Side-chain substitutions at the interface of a nanobody with a Clostridium innocuum sugar transporter subunit

A phenylalanine on a helix, followed closely by a tryptophan and a tyrosine, marked the site examined on PTS sugar transporter subunit IIA from Clostridium innocuum. A nanobody against this site was varied stepwise, and each variant was compared with the best design so far, called the parent. All structures and effects on binding were computed, and none was measured.

Target sequence: MKDKEEILDIICRNAIEKYKLDDEFLEVIKAREQITSSYFGNCIAVPHPLTPFSDETFVSLGVLKKPIAWDKNHNVRVVMLVSIEKNNPKAFQFWYYMSTFVRNEELLQNFFKKTSFLRFTEILKISLEKDFD

Starting nanobody: QVQLVESGGGLVQPGGSLRLSCAASRSISSIDAAGWYRQAPGKERESVASHWGGDSTVYADSVKGRFTISRDNAKNTVYLQMNSLKPEDTAVYYCTTLEYGNLGFSWGQGTQVTVSS

Modelled complex:
């Protein structure tokens, strides 16, 4: 049975390899998580660095077969590892849209019914463009 | 919700300076983000500057080198120092915060900055 630390290890190491990140990325994620839980609602955790860290913005998605404890009060089924590229002027806007997405139960249900990573990124792009048009 | 109150706006000549303040109703955690947005008449609201944990700051290209965001957590206050002001900086400036513990976004009511000769 995998726990929070093991899930973070797996998803972070996959991201390090895919996006050519420094090995310190895992420690940066753990350090942020120790300050406060990255639980954002609706059984979704969003581990992320405290500051914009990477050369490109990415989301790595982990969907768990069954919920795991993420903090004292919450279980999660979805782990969304997020890293925002350095010097991105839209970083605040990204978090606003993320907070909106994790609270929209209809959008989440449609997402998990039909999900590939590609479709998830298109949903975020649509939300991003809509609020700033 | 955190209540935010902006102050320090006003009328200033081109080339002048203003310092905006944003007082928060309670403590701002070291991991919380803060930012300034602006909206001119007939234009979309745009990000001006943001301050993140670890003293990381991000600026819109149009204000780089002229504007500086800072925060004083002991005073629960976020600042925007605006130098070398131009007429195109005329807008209502809004302070915002992101509280990670509850995904809470807060916006102030805004303060008017007018840059005119």
């Amino acid at each position: 049975m995998k726990d929070k630390e093991e899930i973070l290890d797996i998803i972070c190491r996959n991201a390090i390899e895919k996006y050519k990140l420094d090995d310190e990325f895992l420690e940066v994620i753990k350090a942020r998580e120790q300050i406060t839980s990255s639980y954002f609602g609706n059984c979704i955790a969003v581990p992320h660095p405290l500051t914009p860290f990477s050369d490109e913005t990415f989301v790595s998605l982990g969907v768990l077969k069954k919920p795991i404890a993420w903090d004292k009060n919450h279980n999660v089924r979805v782990v969304m590892l997020v890293s925002i590229e350095k010097n991105n002027p839209k970083a605040f806007q990204f978090w606003y849209y993320m907070s909106t997405f994790v609270r929209n139960e209809e959008l989440l249900q449609n997402f998990f019914k039909k999900t590939s990573f590609l479709r998830f990124t298109e949903i975020l792009k649509i939300s991003l463009e809509k609020d700033f048009d | 919700q955190v209540q935010l109150v902006e102050s320090g706006g006003g009328l200033v000549q081109p080339g002048g300076s203003l310092r905006l303040s944003c007082a928060a109703s309670r403590s701002i955690s070291s991991i919380d983000a803060a930012g300034w947005y602006r909206q001119a008449p007939g234009k979309e609201r745009e990000s001006v500057a943001s301050h993140w944990g670890g003293d990381s700051t991000v600026y819109a290209d149009s204000v780089k080198g002229r504007f500086t965001i800072s925060r004083d957590n002991a005073k629960n206050t976020v600042y925007l120092q605006m130098n070398s002001l131009k007429p195109e900086d005329t807008a209502v400036y809004y302070c915002t915060t992101l509280e990670y513990g509850n995904l809470g976004f807060s916006w102030g009511q805004g303060t008017q900055v007018t840059v005119s000769s």

Residues were numbered sequentially along each chain, without an antibody numbering scheme. In the starting model, that phenylalanine, target F92, was surrounded by binder A33 of CDR1, Y37 of the framework, S50 and W52 of CDR2, and T96, L98 and F105 of CDR3. CDR3 also lay against target W95 and Y96 and hydrogen-bonded through its backbone to target R103, while binder I31 rested on target I35 and L50.

The first variant combined V58L in CDR2 with Y100L in CDR3 and came out behind in the prediction. In the parent, binder V58 lay against target N87, and binder Y100 against target W95. The variant could not be placed reliably on the target, so its contacts were unknown. Loss of an aromatic partner for the tryptophan may have mattered, but the two substitutions were not separated.

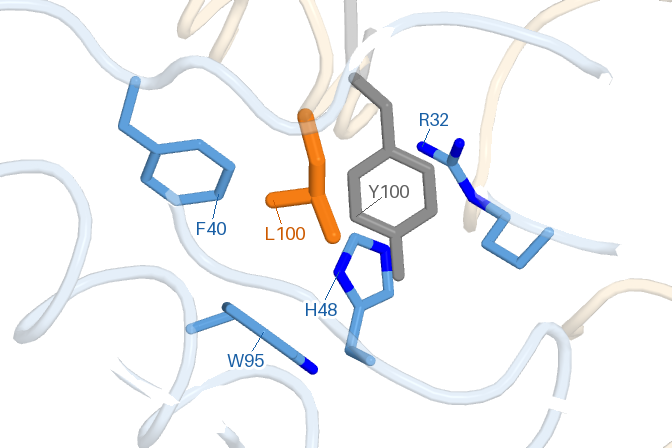
Binder Y100L with target R32, F40, H48 and W95, showing the old side chain in gray, the new one in orange and target residues in blue. Only one of the repeated predictions is pictured each time, with dashes for its possible hydrogen bonds; the description keeps to bonds found in a majority of the models.

Pairing A34Y in CDR1 with T96M in CDR3 gave a poorer predicted binder. Binder T96 had packed against target F92, which binder A34 only grazed. Both replacements were larger and might have crowded the space around the ring, although no dependable model of the complex emerged to show this.

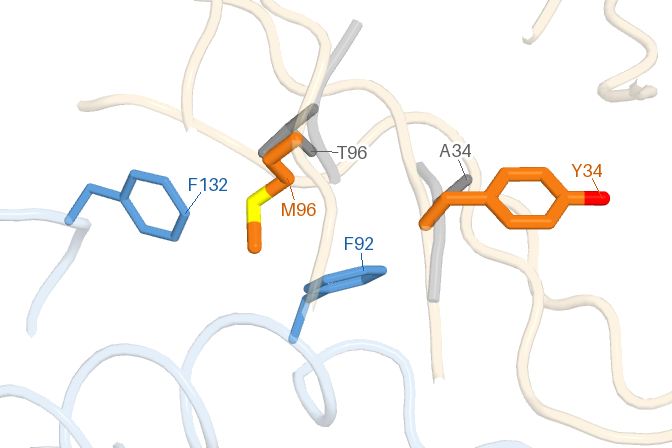
Binder T96M and A34Y with target F92 and F132.

A34V alone was predicted to be damaging. The binder's alanine had made only marginal contact with target F92, and the valine variant had no well-defined binding arrangement. So slight a contact did not explain the result, and the branched side chain may instead have disturbed the nanobody's own packing.

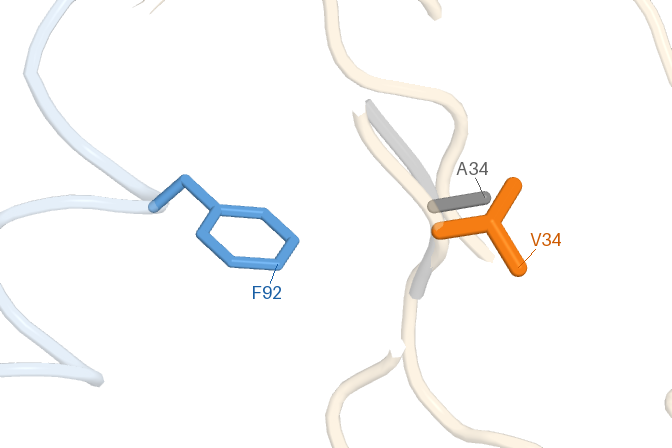
Binder A34V with target F92.

A variant carrying G53Y in CDR2 and L103P in CDR3 fell behind the parent in the prediction. Binder G53 had just brushed target L50 and T51, whereas binder L103 had packed against target F40 and S99 and formed a backbone hydrogen bond with target R103. Proline restricts the backbone and could have distorted that part of CDR3, but the variant's placement was too uncertain to tell.

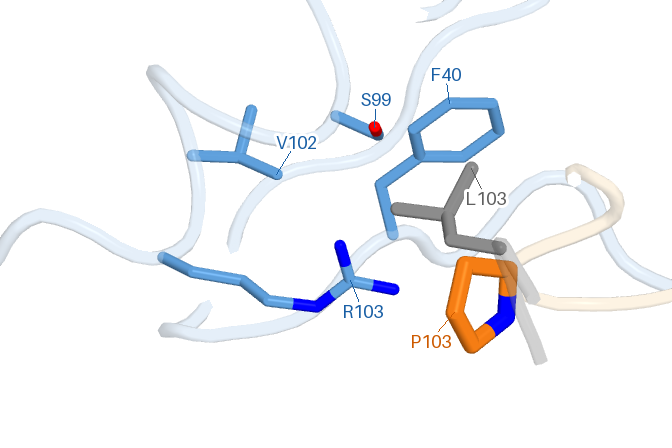
Binder L103P with target F40, S99, V102 and R103.

The combination of I31Y in CDR1, G53Y in CDR2 and T97V in CDR3 came out ahead in the prediction and replaced the starting design as the parent. Binder Y31 kept the isoleucine's contacts with target I35 and L50, and binder Y53 now packed against target L50 too. Binder V97, like the threonine, hardly reached target F92, and binder S56 lost its packing against target T51. The two rings plausibly covered the aliphatic patch more fully, though no substitution could be credited alone. Since G53Y was accommodated here, L103P became the likelier cause of the preceding setback.

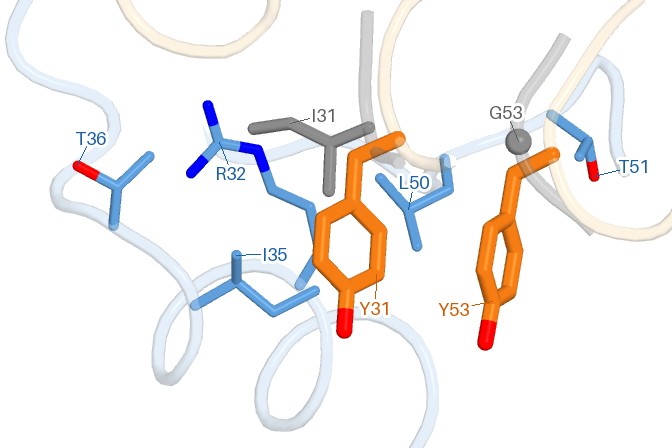
Binder I31Y and G53Y with target R32, I35, T36, L50 and T51.

Y31I together with Y53V produced a much poorer predicted binder. Both of the parent's tyrosines had rested on target L50, with binder Y31 also reaching target I35, and without them no reliable complex was obtained. Isoleucine and valine are both hydrophobic, which suggested that the patch called for the reach or flat face of a ring at one or both positions.

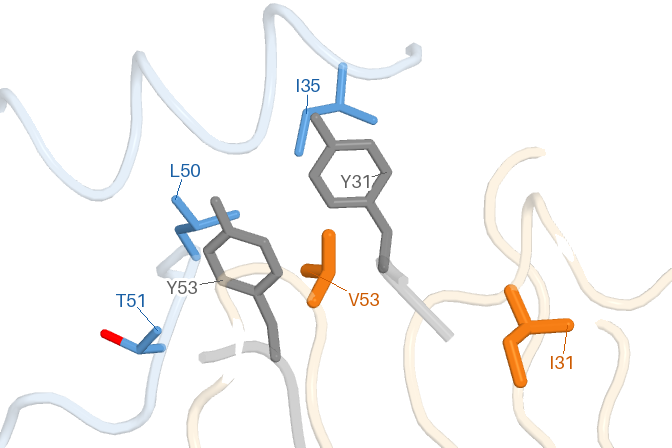
Binder Y53V and Y31I with target I35, L50 and T51.

Combining Y31I with T57S in CDR2 and G101W in CDR3 was predicted to be severely damaging. In the parent, binder Y31 covered target I35 and L50, binder T57 skimmed target N87, and binder G101 lay at the edge of target T36, S37 and F40. The new contacts could not be established. Removing the tyrosine, or forcing tryptophan into a glycine's place, could each have contributed.

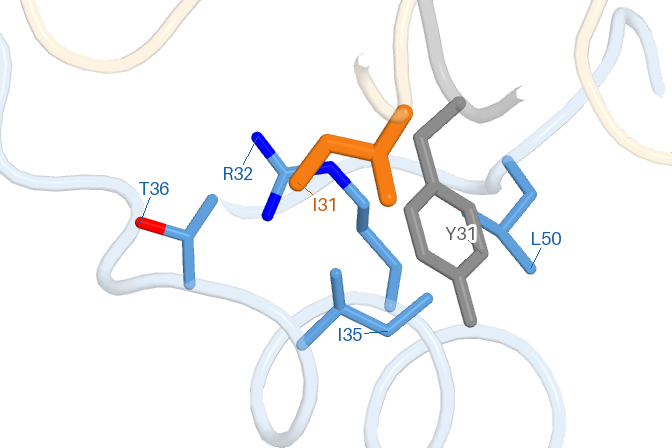
Binder Y31I with target R32, I35, T36 and L50.

With Y31L, A34Y and the CDR2 substitution Y59M, the nanobody came out far behind in the prediction. Binder A34 and Y59 had only glancing contacts, with target F92 and P89 respectively, and the variant found no convincing position on the target. Like the two preceding variants, it had taken binder Y31 away from target I35 and L50. This pattern pointed to the tyrosine, although it was never replaced alone and A34Y had already appeared in a poorer predicted binder.

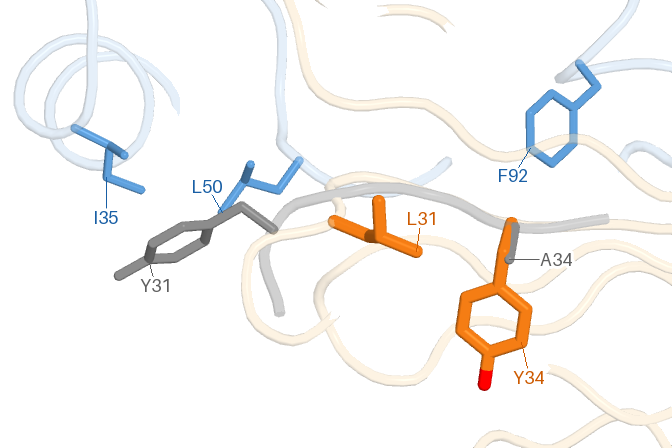
Binder Y31L and A34Y with target I35, L50 and F92, with the variant superimposed on the parent's pose.

The single substitution Y100H was predicted to be advantageous and was carried forward. In the parent's model, binder Y100 no longer lay on target W95 as it had at the start, but hydrogen-bonded to target R32 and packed against target R32, I35, T36 and L50. The histidine kept the packing on target L50, made a backbone hydrogen bond to target R32 and gained a hydrogen bond to target H48. A smaller ring able to donate or accept hydrogen bonds apparently suited this partly polar region, even with less packing.

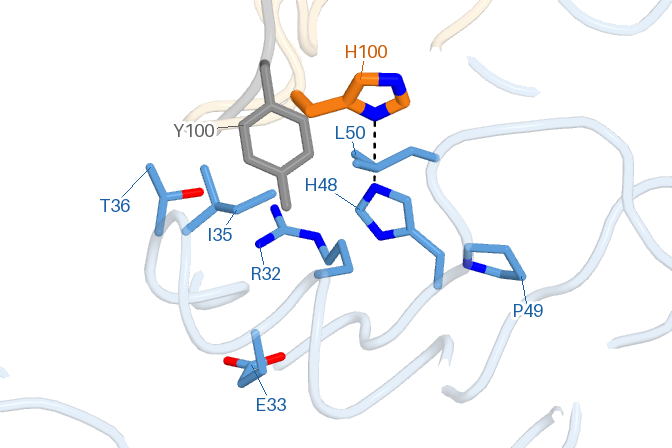
Binder Y100H with target R32, E33, I35, T36, H48, P49 and L50.

S50V in CDR2 made the nanobody a far poorer predicted binder. The serine had packed against target F92, and the valine touched both target F92 and P89. Elsewhere, binder D32 gained a salt bridge with target R32 and a hydrogen bond to target H48, and binder W52 exchanged target A91 for I84. Binder Y31, however, lost both target I35 and L50. Extra bulk beside the phenylalanine may have shifted the whole nanobody, at a cost that the new contacts did not repay.

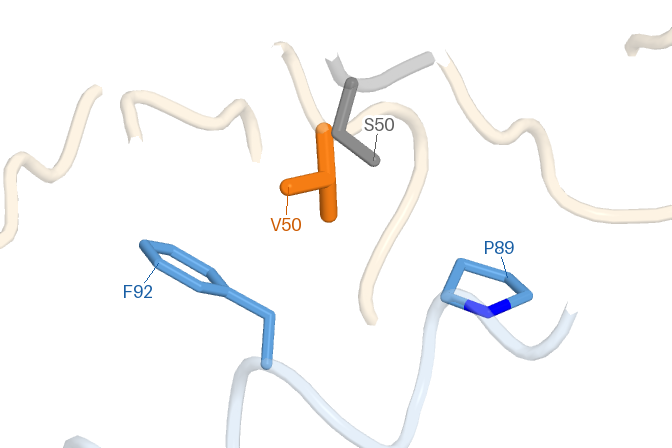
Binder S50V with target P89 and F92.

G35N in CDR1 and S56Y in CDR2 together yielded a better predicted binder, which became the parent. Binder N35 packed against target F92, which the glycine had scarcely reached. Where binder S56 had grazed target T51, the tyrosine lay against target T51 and P52 and hydrogen-bonded to both the backbone and the side chain of target N87. Binder framework residue W107 also gained contact with target Y96. Tyrosine seemed well suited to bridging two target loops with its ring and hydroxyl, but either substitution could have supplied the gain.

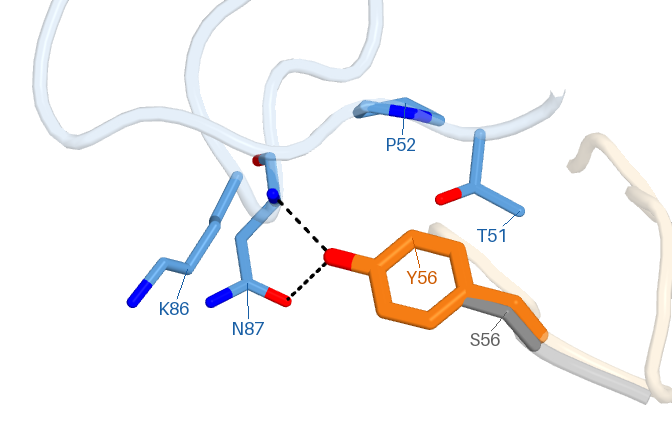
Binder S56Y with target T51, P52, K86 and N87.

The variant with A34S and V97P came out behind in the prediction. Both binder positions remained at the fringe of target F92, so the contacts did not explain the outcome. An effect on the nanobody itself was possible, since proline at the base of CDR3 removes a backbone hydrogen-bond donor.

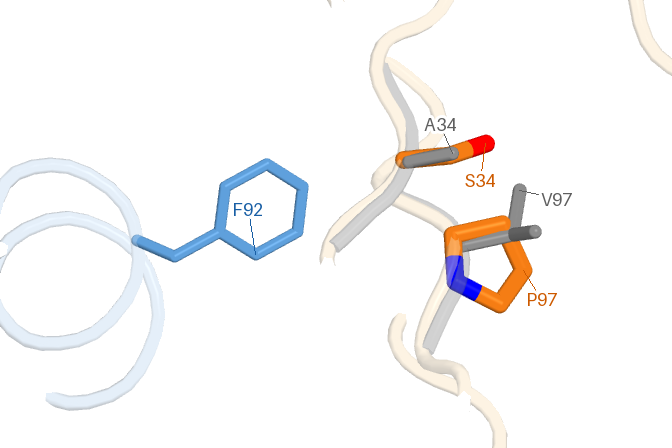
Binder A34S and V97P with target F92.

V58L combined with L98Y in CDR3 was predicted to be advantageous, and both substitutions were kept. Binder Y98 retained the leucine's packing against target F92 and W95 and added a hydrogen bond to target H48. Binder H100 gave up its own bond to that histidine, gaining a further hydrogen bond to target R32 and packing against target R32 and I35. Binder L58 touched only target N87, whereas the valine had also reached target N88 and P89. Binder W52 lost target W95, and binder Y56 lost target T51. The new tyrosine, offering both an aromatic face and a polar tip, was the more plausible source of the gain, but it was not tested alone.

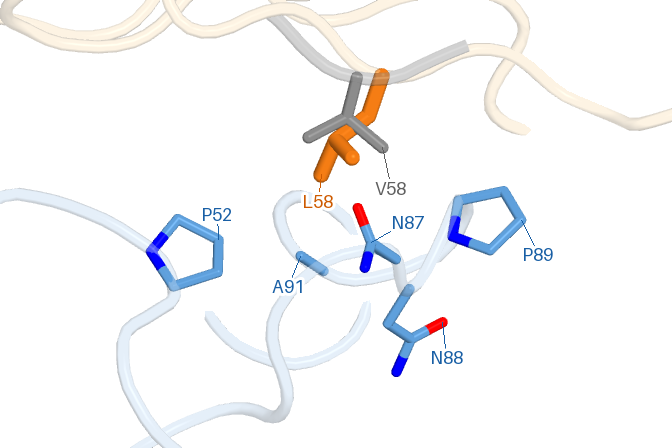
Binder V58L with target P52, N87, N88, P89 and A91.

Introducing S50W and G101N left the nanobody far behind its parent in the prediction. Binder S50 by now only brushed target F92, while the tryptophan packed against target P89, A91 and F92. At the same time, binder A33 and Y37 lost target F92, and binder W52 lost target A91. Binder N101 stayed as marginal to target I35 and T36 as the glycine had been. As with S50V, a larger side chain at binder position 50 appeared to make its own contacts at the expense of established ones.

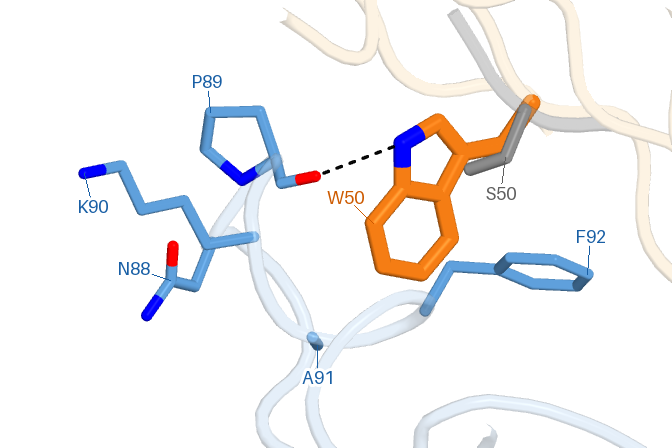
Binder S50W with target N88, P89, K90, A91 and F92.

W52S in CDR2 with L103Q in CDR3 was predicted to be strongly damaging. Binder W52 had spanned target T51, P52, A91 and F92, whereas the serine only skimmed target L50 and T51. Binder Q103 kept the contact with target F40 and the backbone hydrogen bond to target R103, and traded packing on target T36 and S38 for hydrogen bonds to target R32 and the backbone of target S37. Binder H100 lost target I35. The added polar bonds probably could not make up for the missing indole surface, although the glutamine may have carried a cost of its own.

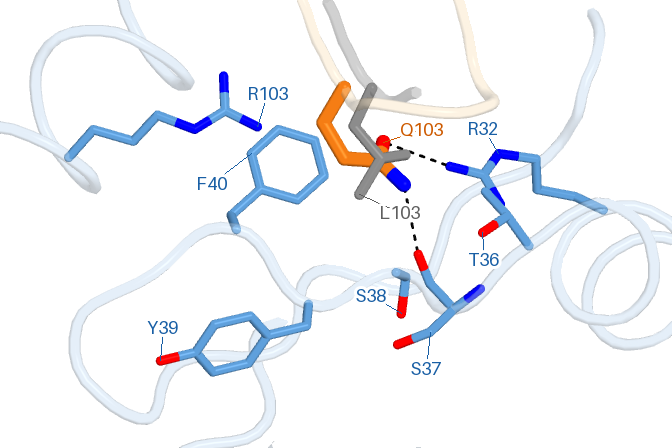
Binder L103Q with target R32, T36, S37, S38, Y39, F40 and R103.

A variant bearing N35V, Y56S and F105S, one in each CDR, was a much poorer predicted binder. In the parent, binder N35 touched target F92, binder Y56 lay on target P52 and hydrogen-bonded to target N87, and binder F105 packed against target F92, W95 and Y96. No trustworthy arrangement was found for the variant. Replacing two rings with serines presumably removed support from separate parts of the site, but the individual effects were unresolved.

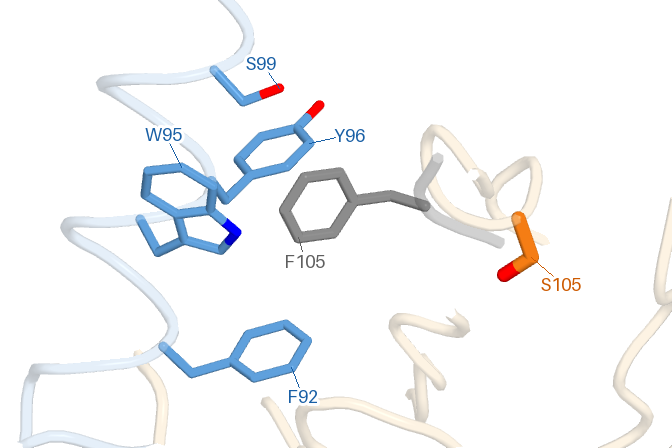
Binder F105S with target F92, W95, Y96 and S99, with the variant superimposed on the parent's pose.

The best design overall was the one obtained on adding V58L and L98Y. It differed from the starting nanobody by I31Y, G35N, G53Y, S56Y, V58L, T97V, L98Y and Y100H, came out far ahead of it in the prediction, and had a confidently modelled interface.

Final nanobody: QVQLVESGGGLVQPGGSLRLSCAASRSISSYDAANWYRQAPGKERESVASHWYGDYTLYADSVKGRFTISRDNAKNTVYLQMNSLKPEDTAVYYCTVYEHGNLGFSWGQGTQVTVSS

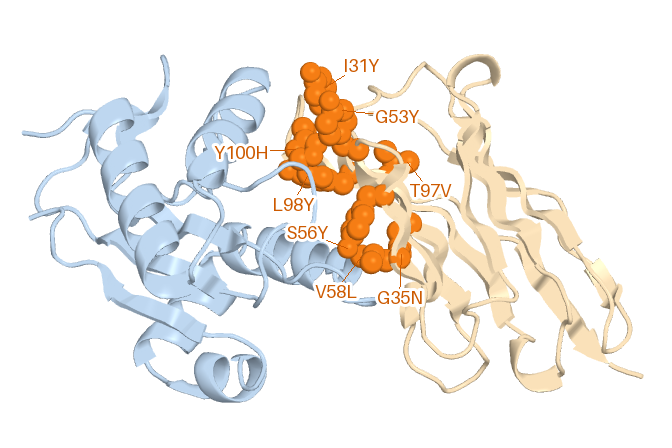
The whole final complex, with the target in pale blue, the binder in pale orange and the side chains that differ from the start as orange spheres.

Taken together, the predictions favored a binder that enclosed target F92 with the aromatic side chains of Y37, W52, Y98 and F105 and the smaller A33, N35 and T96. Binder Y98 and F105 extended this cover to target W95, and binder F105 and W107 to target Y96. Around that core, the favored designs set tyrosines at binder positions 31 and 53 against the patch formed by target I35 and L50. They also matched polar target residues with rings able to hydrogen-bond: binder Y56 with target N87, binder Y98 with target H48, and binder H100 with target R32. Binder L103 supplied a nonpolar contact for target F40 and a backbone bond to target R103. Of the retained substitutions, only Y100H was tested alone, so the others were supported as combinations.

The predictions disfavored replacing the small binder residues A34 and S50 with larger ones, even where, at position 50, this added contacts. They also disfavored combinations that put proline at binder position 97 or 103, or that removed the rings at binder positions 31, 52, 53, 56, 100 or 105.